Nanobody substitutions against a HigA2-like helix-turn-helix protein

The target, a HigA2-like helix-turn-helix domain-containing protein, or possibly one domain of it: MSTARATATADQLDPPRSSPDLEVRELEKRTRLMRIITRLIAVSDLGSREIARRAGLPVQKISDLLAGRLEHLGVDELHALRRTLELEAP

The starting nanobody, numbered sequentially like the target: DVQLQASGGGSVQAGGSLRLSCVASQNILIFISTGWYRQVPGSQRERVALITAVGIIYAGSVEGRFTISRDNAKNSIYLQMNNLKPEDSAVYYCRARQFGQYWGQGTQVTVSS

Predicted structure:
Amino acid sequence: MSTARATATADQLDPPRSSPDLEVRELEKRTRLMRIITRLIAVSDLGSREIARRAGLPVQKISDLLAGRLEHLGVDELHALRRTLELEAP
Amino acid sequence: DVQLQASGGGSVQAGGSLRLSCVASQNILIFISTGWYRQVPGSQRERVALITAVGIIYAGSVEGRFTISRDNAKNSIYLQMNNLKPEDSAVYYCRARQFGQYWGQGTQVTVSS
Repeated sequence: MSTARATATADQLDPPRSSPDLEVRELEKRTRLMRIITRLIAVSDLGSREIARRAGLPVQKISDLLAGRLEHLGVDELHALRRTLELEAP
Repeated sequence: DVQLQASGGGSVQAGGSLRLSCVASQNILIFISTGWYRQVPGSQRERVALITAVGIIYAGSVEGRFTISRDNAKNSIYLQMNNLKPEDSAVYYCRARQFGQYWGQGTQVTVSS
């Protein structure tokens, strides 16, 4: 969802904590990471439990990723998964 | 619970061809990758060919000689192996990947010089 939060013209009001454009950019970043990680899992020789163990994450995070449940996956968790899979050696 | 049944191995002379088949017990479209690995005694399994959502991947040593394909109606994955070399001798395994990994029984390919 693309939303822009209008800033009130009276700047004395509480500033917004975040903007809708930042939330959209964050979601796009997570989606790109999810697609990269799914490709890496597809070619990996490691089982999902071992991937999770090496990334320091609960195994449910692999299931969430493959199901597209991005709301259960933080950017730091996605980076940990990507790093784990890219450092995998035979 | 997915079962994979591989077949089509055998003995051929160098330059020959073989076609491996792998039949899955479930619809193969549910997997994020399907394909073939091979293993010689004392070595790790090596990836030979995979079909993934982003394309087909071949090991460099087989590119141009092997062709992976699938038939969704038959829940089958195939590996056409042409211009076989003695270095291609191995046990070949099919693999399907989703959350879990599923492996078929191996089928032996032996290429004599």

All structures here were computed, and the verdicts on binding were drawn from those models rather than measured.

The way I see it, S33Y in CDR1 was a large loss for predicted binding. Ser33 had rested against the target's Ala42 and hydrogen-bonded to its backbone, and with tyrosine the nanobody found no reliable placement. A serine so close to the helix probably left no room for a ring.

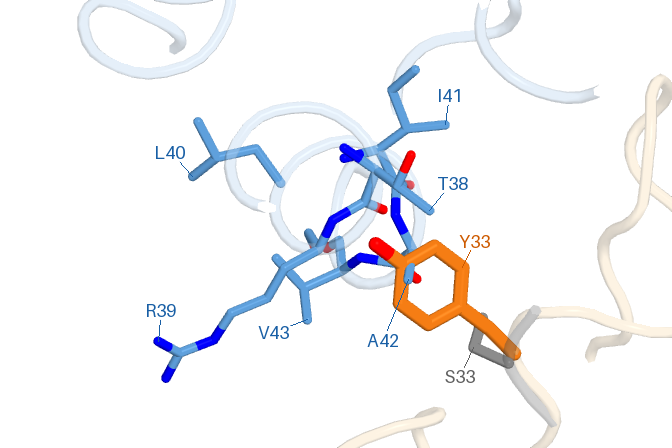
S33Y overlaid on the earlier pose near target Ala42, with the old side chain gray, the new one orange and target residues blue. Only one of the repeated predictions is pictured each time, with dashes for its possible hydrogen bonds; the text goes by what most predictions agree on, which may be fewer bonds.

With L29S/R97K, binding was expected to be better, and this variant became the running best. CDR1 position 29 made no lasting contact as either residue. In CDR3, Arg97 had hydrogen-bonded to the target's Ser48 and Leu46 backbone. Lys97 kept the Leu46 bond, exchanged Ser48 for the Ser44 backbone and lay against Ile41 and Ala42. The slimmer lysine plausibly fitted better where helix meets loop, although neither substitution was tried alone.

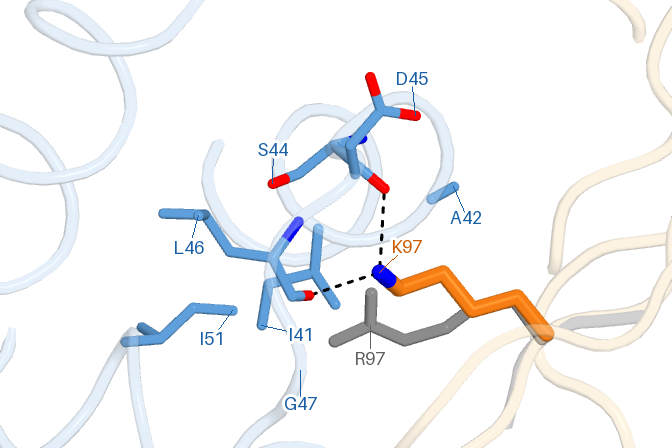
R97K beside target Ile41, Ala42, Ser44 and Leu46.

Predicted binding after I57V in CDR2: sharply reduced. Ile57 had leaned on the target's Arg39, and valine left no dependable pose. That contact hardly explained so large an effect from one missing carbon.

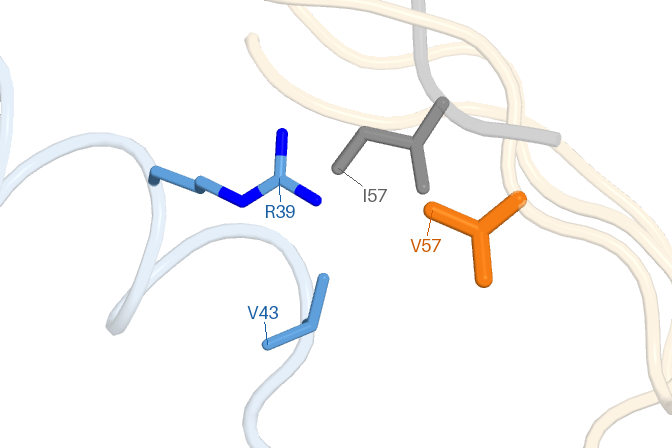
I57V near target Arg39 and Val43.

I read R95H/G100K, both in CDR3, as a loss for modelled binding. Arg95 had hydrogen-bonded to the backbone of target Ala42 and Ser44, whereas the shorter histidine held no stable contact. Lys100 only grazed target Gly47, as glycine had. The binder's Gln98 gained bonds to target Ser48, but Ser33 lost its bond to Ala42 and Phe99 lost some packing. Lost reach at position 95 seemed the likelier cause.

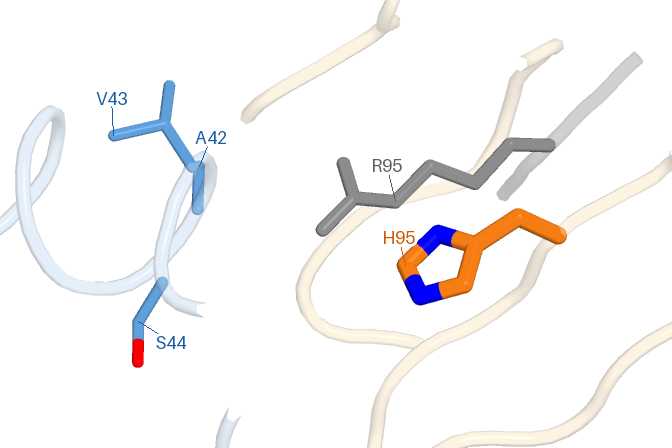
R95H beside target Ala42, Val43 and Ser44.

With S33W/R95F/Q101Y, binding was predicted to be far poorer, and no convincing complex formed. Aromatic rings replaced the binder's Ser33, Arg95 and CDR3 Gln101, which had hydrogen-bonded to the target's Ala42, Ser44 and Asp45. Crowding and lost bonds were both plausible, but the blame could not be divided.

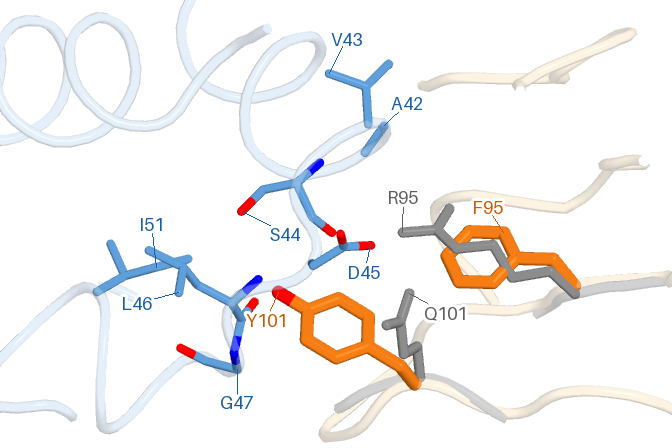
Q101Y and R95F overlaid on the earlier pose near target Ala42, Ser44 and Asp45.

Computed binding after I57F: greatly reduced, with no settled pose. A ring now replaced the isoleucine touching target Arg39. Since valine had fared as badly, this CDR2 position appeared sensitive to shape in this background.

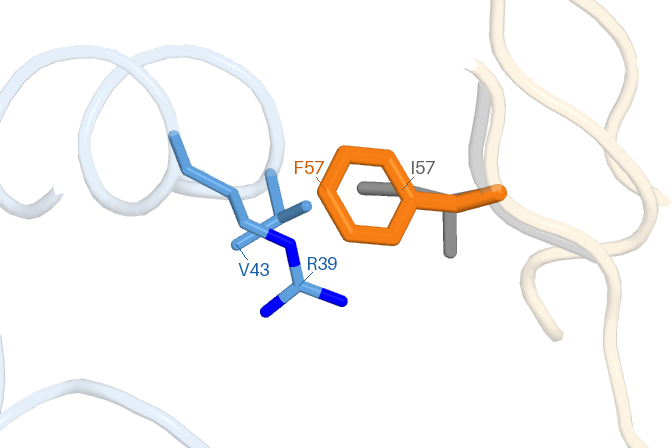
I57F overlaid on the earlier pose near target Arg39 and Val43.

To my eye, L50H/T52P/F99W was a heavy loss for predicted binding, leaving the complex undefined. In CDR2, Leu50 had brushed target Ala42 and Val43, and Thr52 had rested on Ala42. In CDR3, Phe99 had lain against target Ser48, Ser63 and Leu66, with a backbone bond to Ser48. A polar histidine, a backbone-constraining proline or a larger ring could each have spoiled the fit.

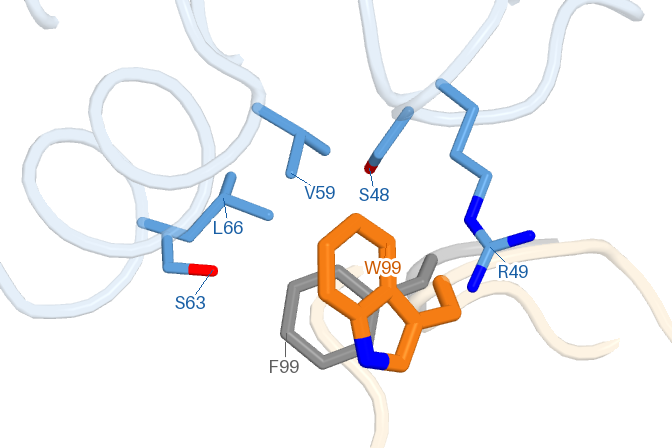
F99W overlaid on the earlier pose near target Ser48, Ser63 and Leu66.

With G55E in CDR2, binding was likely to be poorer, according to the model. Gly55 had made no persistent contact, and glutamate formed a salt bridge with target Arg39. However, the binder's Val54 came off Arg39, and Phe99 came off target Ser63. In this setting the charge pair apparently did not repay the lost packing.

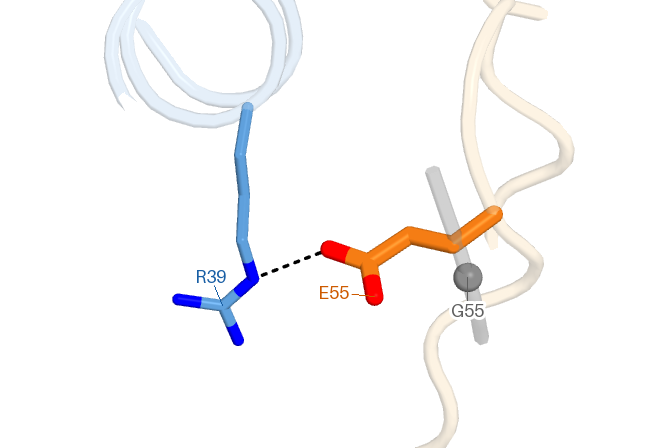
G55E beside target Arg39.

Predicted binding after S33R: much reduced, with no trustworthy placement. Arginine can donate hydrogen bonds, but it was probably too long for the close approach that Ser33 made to target Ala42.

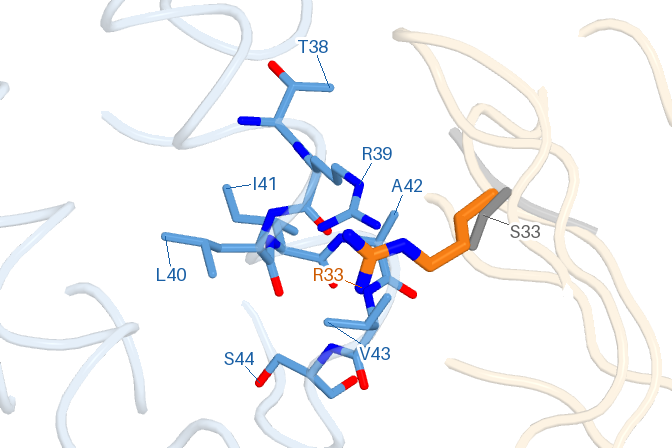
S33R overlaid on the earlier pose near target Arg39, Ala42 and Val43.

As I see it, R95Q was a major loss for computed binding. The pose became uncertain once Arg95 was no longer there to bond with the backbone of target Ala42 and Ser44. Glutamine is shorter and neutral, so this single substitution suggested that polarity was insufficient without arginine's reach or charge.

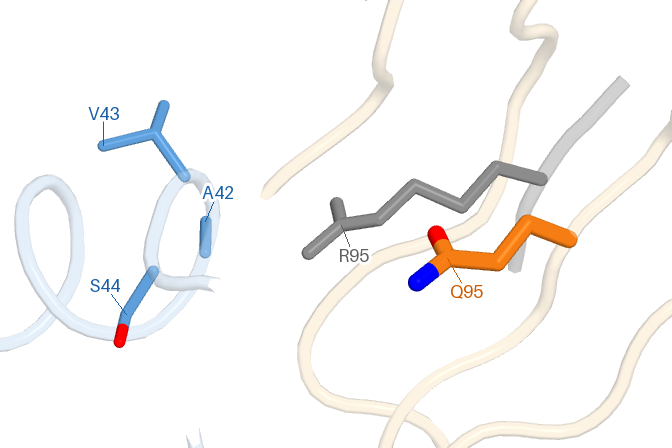
R95Q beside target Ala42, Val43 and Ser44.

With I57V/G100Q, binding was expected to be much poorer, again without a credible pose. The binder's Ile57 had touched target Arg39, while Gly100 had only skimmed target Gly47. I57V alone had done similar damage, so little could be learned about Gln100.

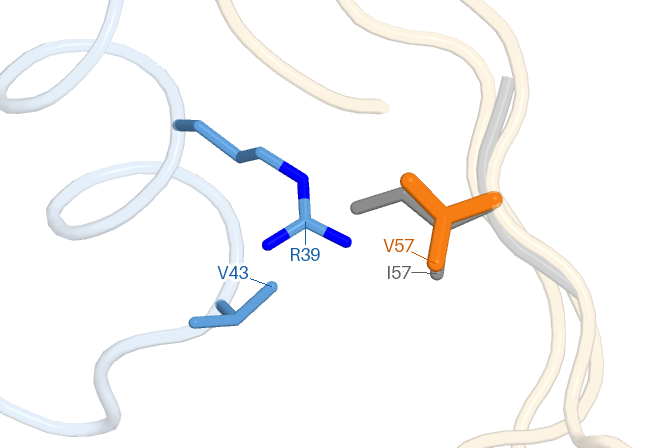
I57V overlaid on the earlier pose near target Arg39 and Val43.

Modelled binding after V54E/G55E/I57Q in CDR2: improved, making this the running best. Val54 had lain against target Arg35, Thr38 and Arg39, and Ile57 against Arg39. The new residues made only glancing contacts, Glu54 with Arg35 and Arg39, Glu55 with Arg39 and Val43, and Gln57 with Val43. In the framework, Tyr37 gained a hydrogen bond to target Asp45, while Arg47 gained a salt bridge to it and a bond to the Val43 backbone. The binder's Arg95 and Lys97 lost contacts with target Ala42.

An acidic loop may have suited the arginine-bearing helix and let the framework settle onto Asp45. The gain belonged to the combination, since G55E alone had scored as a loss.

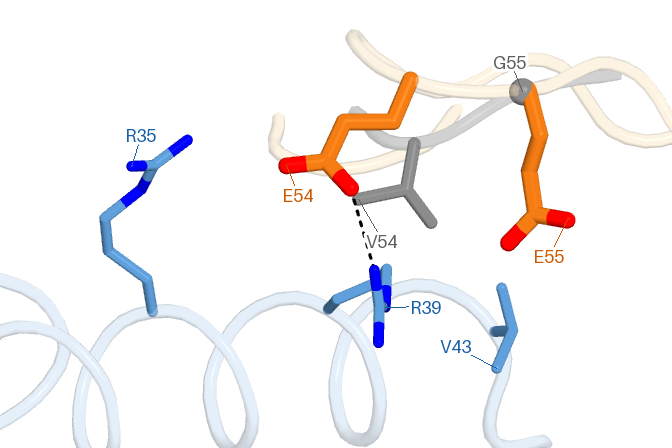
V54E and G55E near target Arg35, Arg39 and Val43, with the old binder overlaid on the new pose.

I took Q57I/R95S to be a loss for predicted binding. The restored Ile57 sat more firmly on target Val43 than glutamine had, but Ser95 could not replace the salt bridge Arg95 now made with target Asp45. The binder's Tyr37 also lost its bond to Asp45, and Lys97 its bond to target Leu46. Removing the arginine probably loosened this polar network.

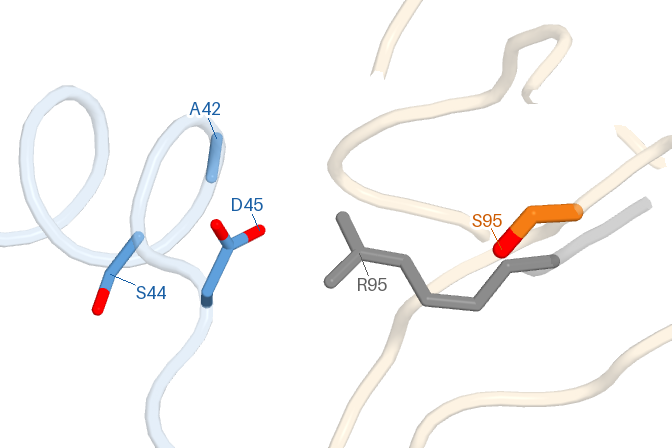
R95S near target Ala42, Ser44 and Asp45.

With Q98G in CDR3, binding was predicted to be better, and the variant became the running best. Both glutamine and glycine scarcely reached target Ser48 and Leu66, so the contacts offered no explanation. Glycine may have eased the backbone between the binder's Lys97 and Phe99.

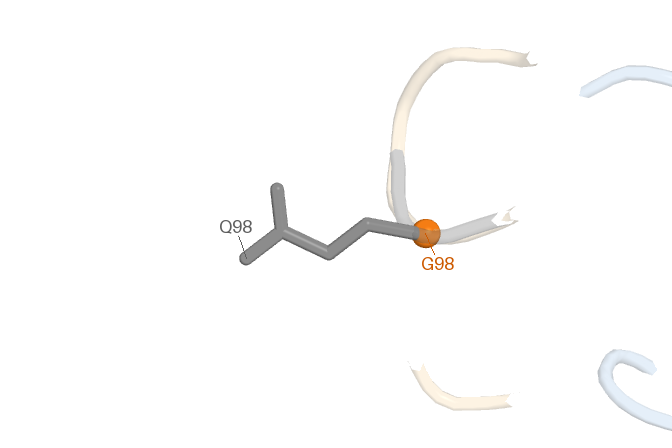
Q98G, with no target residue near enough to be drawn.

Computed binding after I32L/T52R: greatly reduced. In CDR1, Leu32 kept isoleucine's contacts with target Ile41, Ala42 and Leu66 and added Thr38, although the binder's Lys97 came off Ile41. In CDR2, Arg52 still touched target Ala42 but brought a positive charge close to target Arg39. Repulsion was the likelier culprit, though it was not isolated.

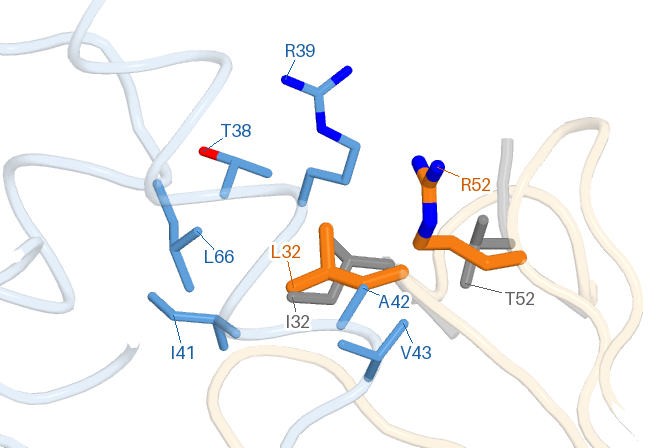
I32L and T52R beside target Thr38, Arg39, Ile41 and Ala42.

In my view, S33N/R95Q was a large loss for modelled binding, with no reliable complex. It replaced the serine bonded to target Ala42 and the arginine that held target Asp45 by both side chain and backbone. R95Q had already been very costly alone, so asparagine could not be judged separately.

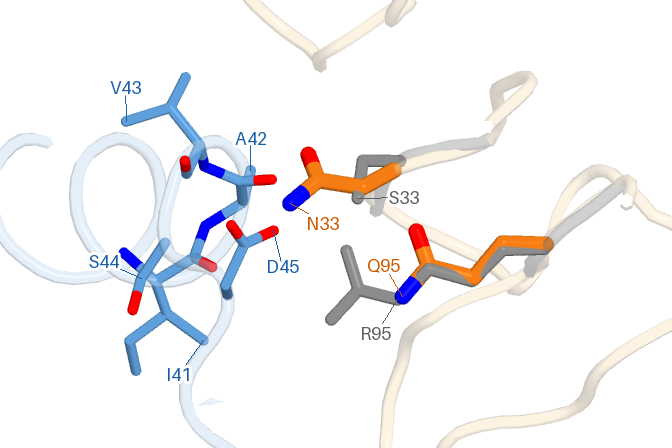
S33N and R95Q overlaid on the earlier pose near target Ala42 and Asp45.

With S33D/G98K, binding was expected to be far poorer, and the placement was unresolved. Aspartate could not normally donate the hydrogen bond Ser33 gave to the target's Ala42 backbone. Lysine replaced the flexible Gly98 at the fringe of target Ser48 and Leu66. Either could have contributed.

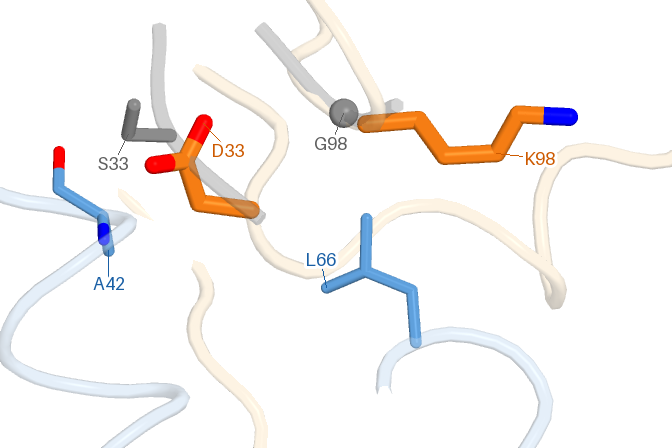
G98K and S33D near target Ala42 and Leu66.

Predicted binding after S33Q/T52N: sharply reduced, with no convincing pose. The binder's Ser33 and Thr52 had both rested on target Ala42. Longer amide side chains may have crowded that spot, consistent with the other enlargements at these positions.

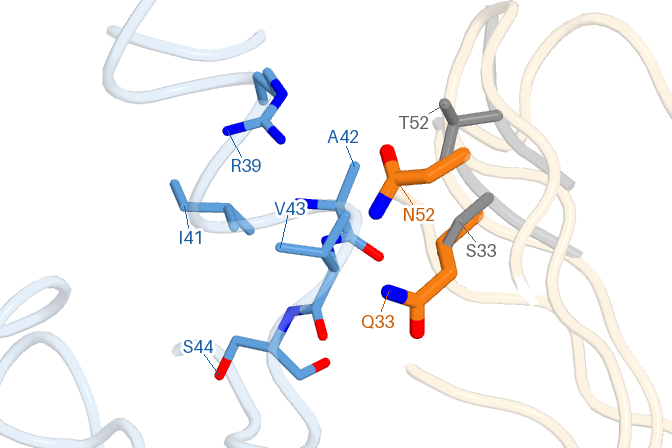
T52N and S33Q overlaid on the earlier pose near target Arg39, Ala42 and Val43.

The best design overall carried L29S/V54E/G55E/I57Q/R97K/Q98G. It was predicted to bind far better than the start, with a confidently modelled interface.

Its sequence: DVQLQASGGGSVQAGGSLRLSCVASQNISIFISTGWYRQVPGSQRERVALITAEEIQYAGSVEGRFTISRDNAKNSIYLQMNNLKPEDSAVYYCRAKGFGQYWGQGTQVTVSS

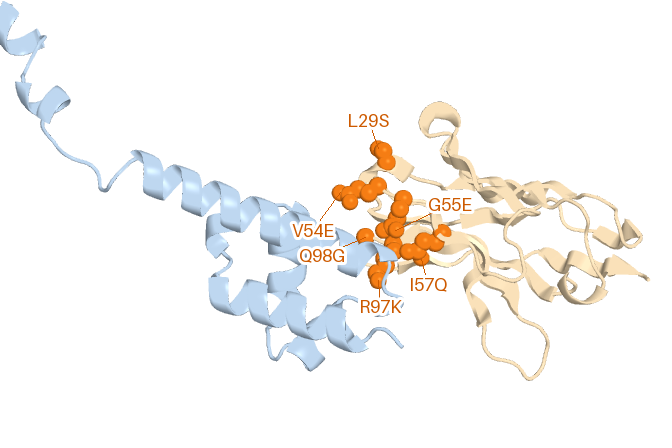
The whole final complex, with the target pale blue, the binder pale orange and side chains that differ from the start as orange spheres.

The predictions favored a binder that held the target's helix end and following loop, from Ile41 to Ser48. Against Ala42 they favored small side chains, Ser33 with its backbone hydrogen bond and Thr52. Target Asp45 was best met by Arg95 and Arg47, supported by Tyr37. Lys97 supplied bonds to the backbone of target Ile41, Ser44 and Leu46, with glycine favored beside it at 98. Nonpolar contact came from Ile32 on target Ile41, Ala42 and Leu66, Leu50 on Val43, and Phe99 on Ser48, Val59, Ile62 and Ser63.

Facing target Arg39, the models preferred Glu54, Glu55 and Gln57 together, with Glu55 forming a salt bridge in the final structure. They argued against enlarging Ser33, replacing Arg95, putting valine or phenylalanine at 57 in the original CDR2 and, less certainly, placing positive charge near target Arg39.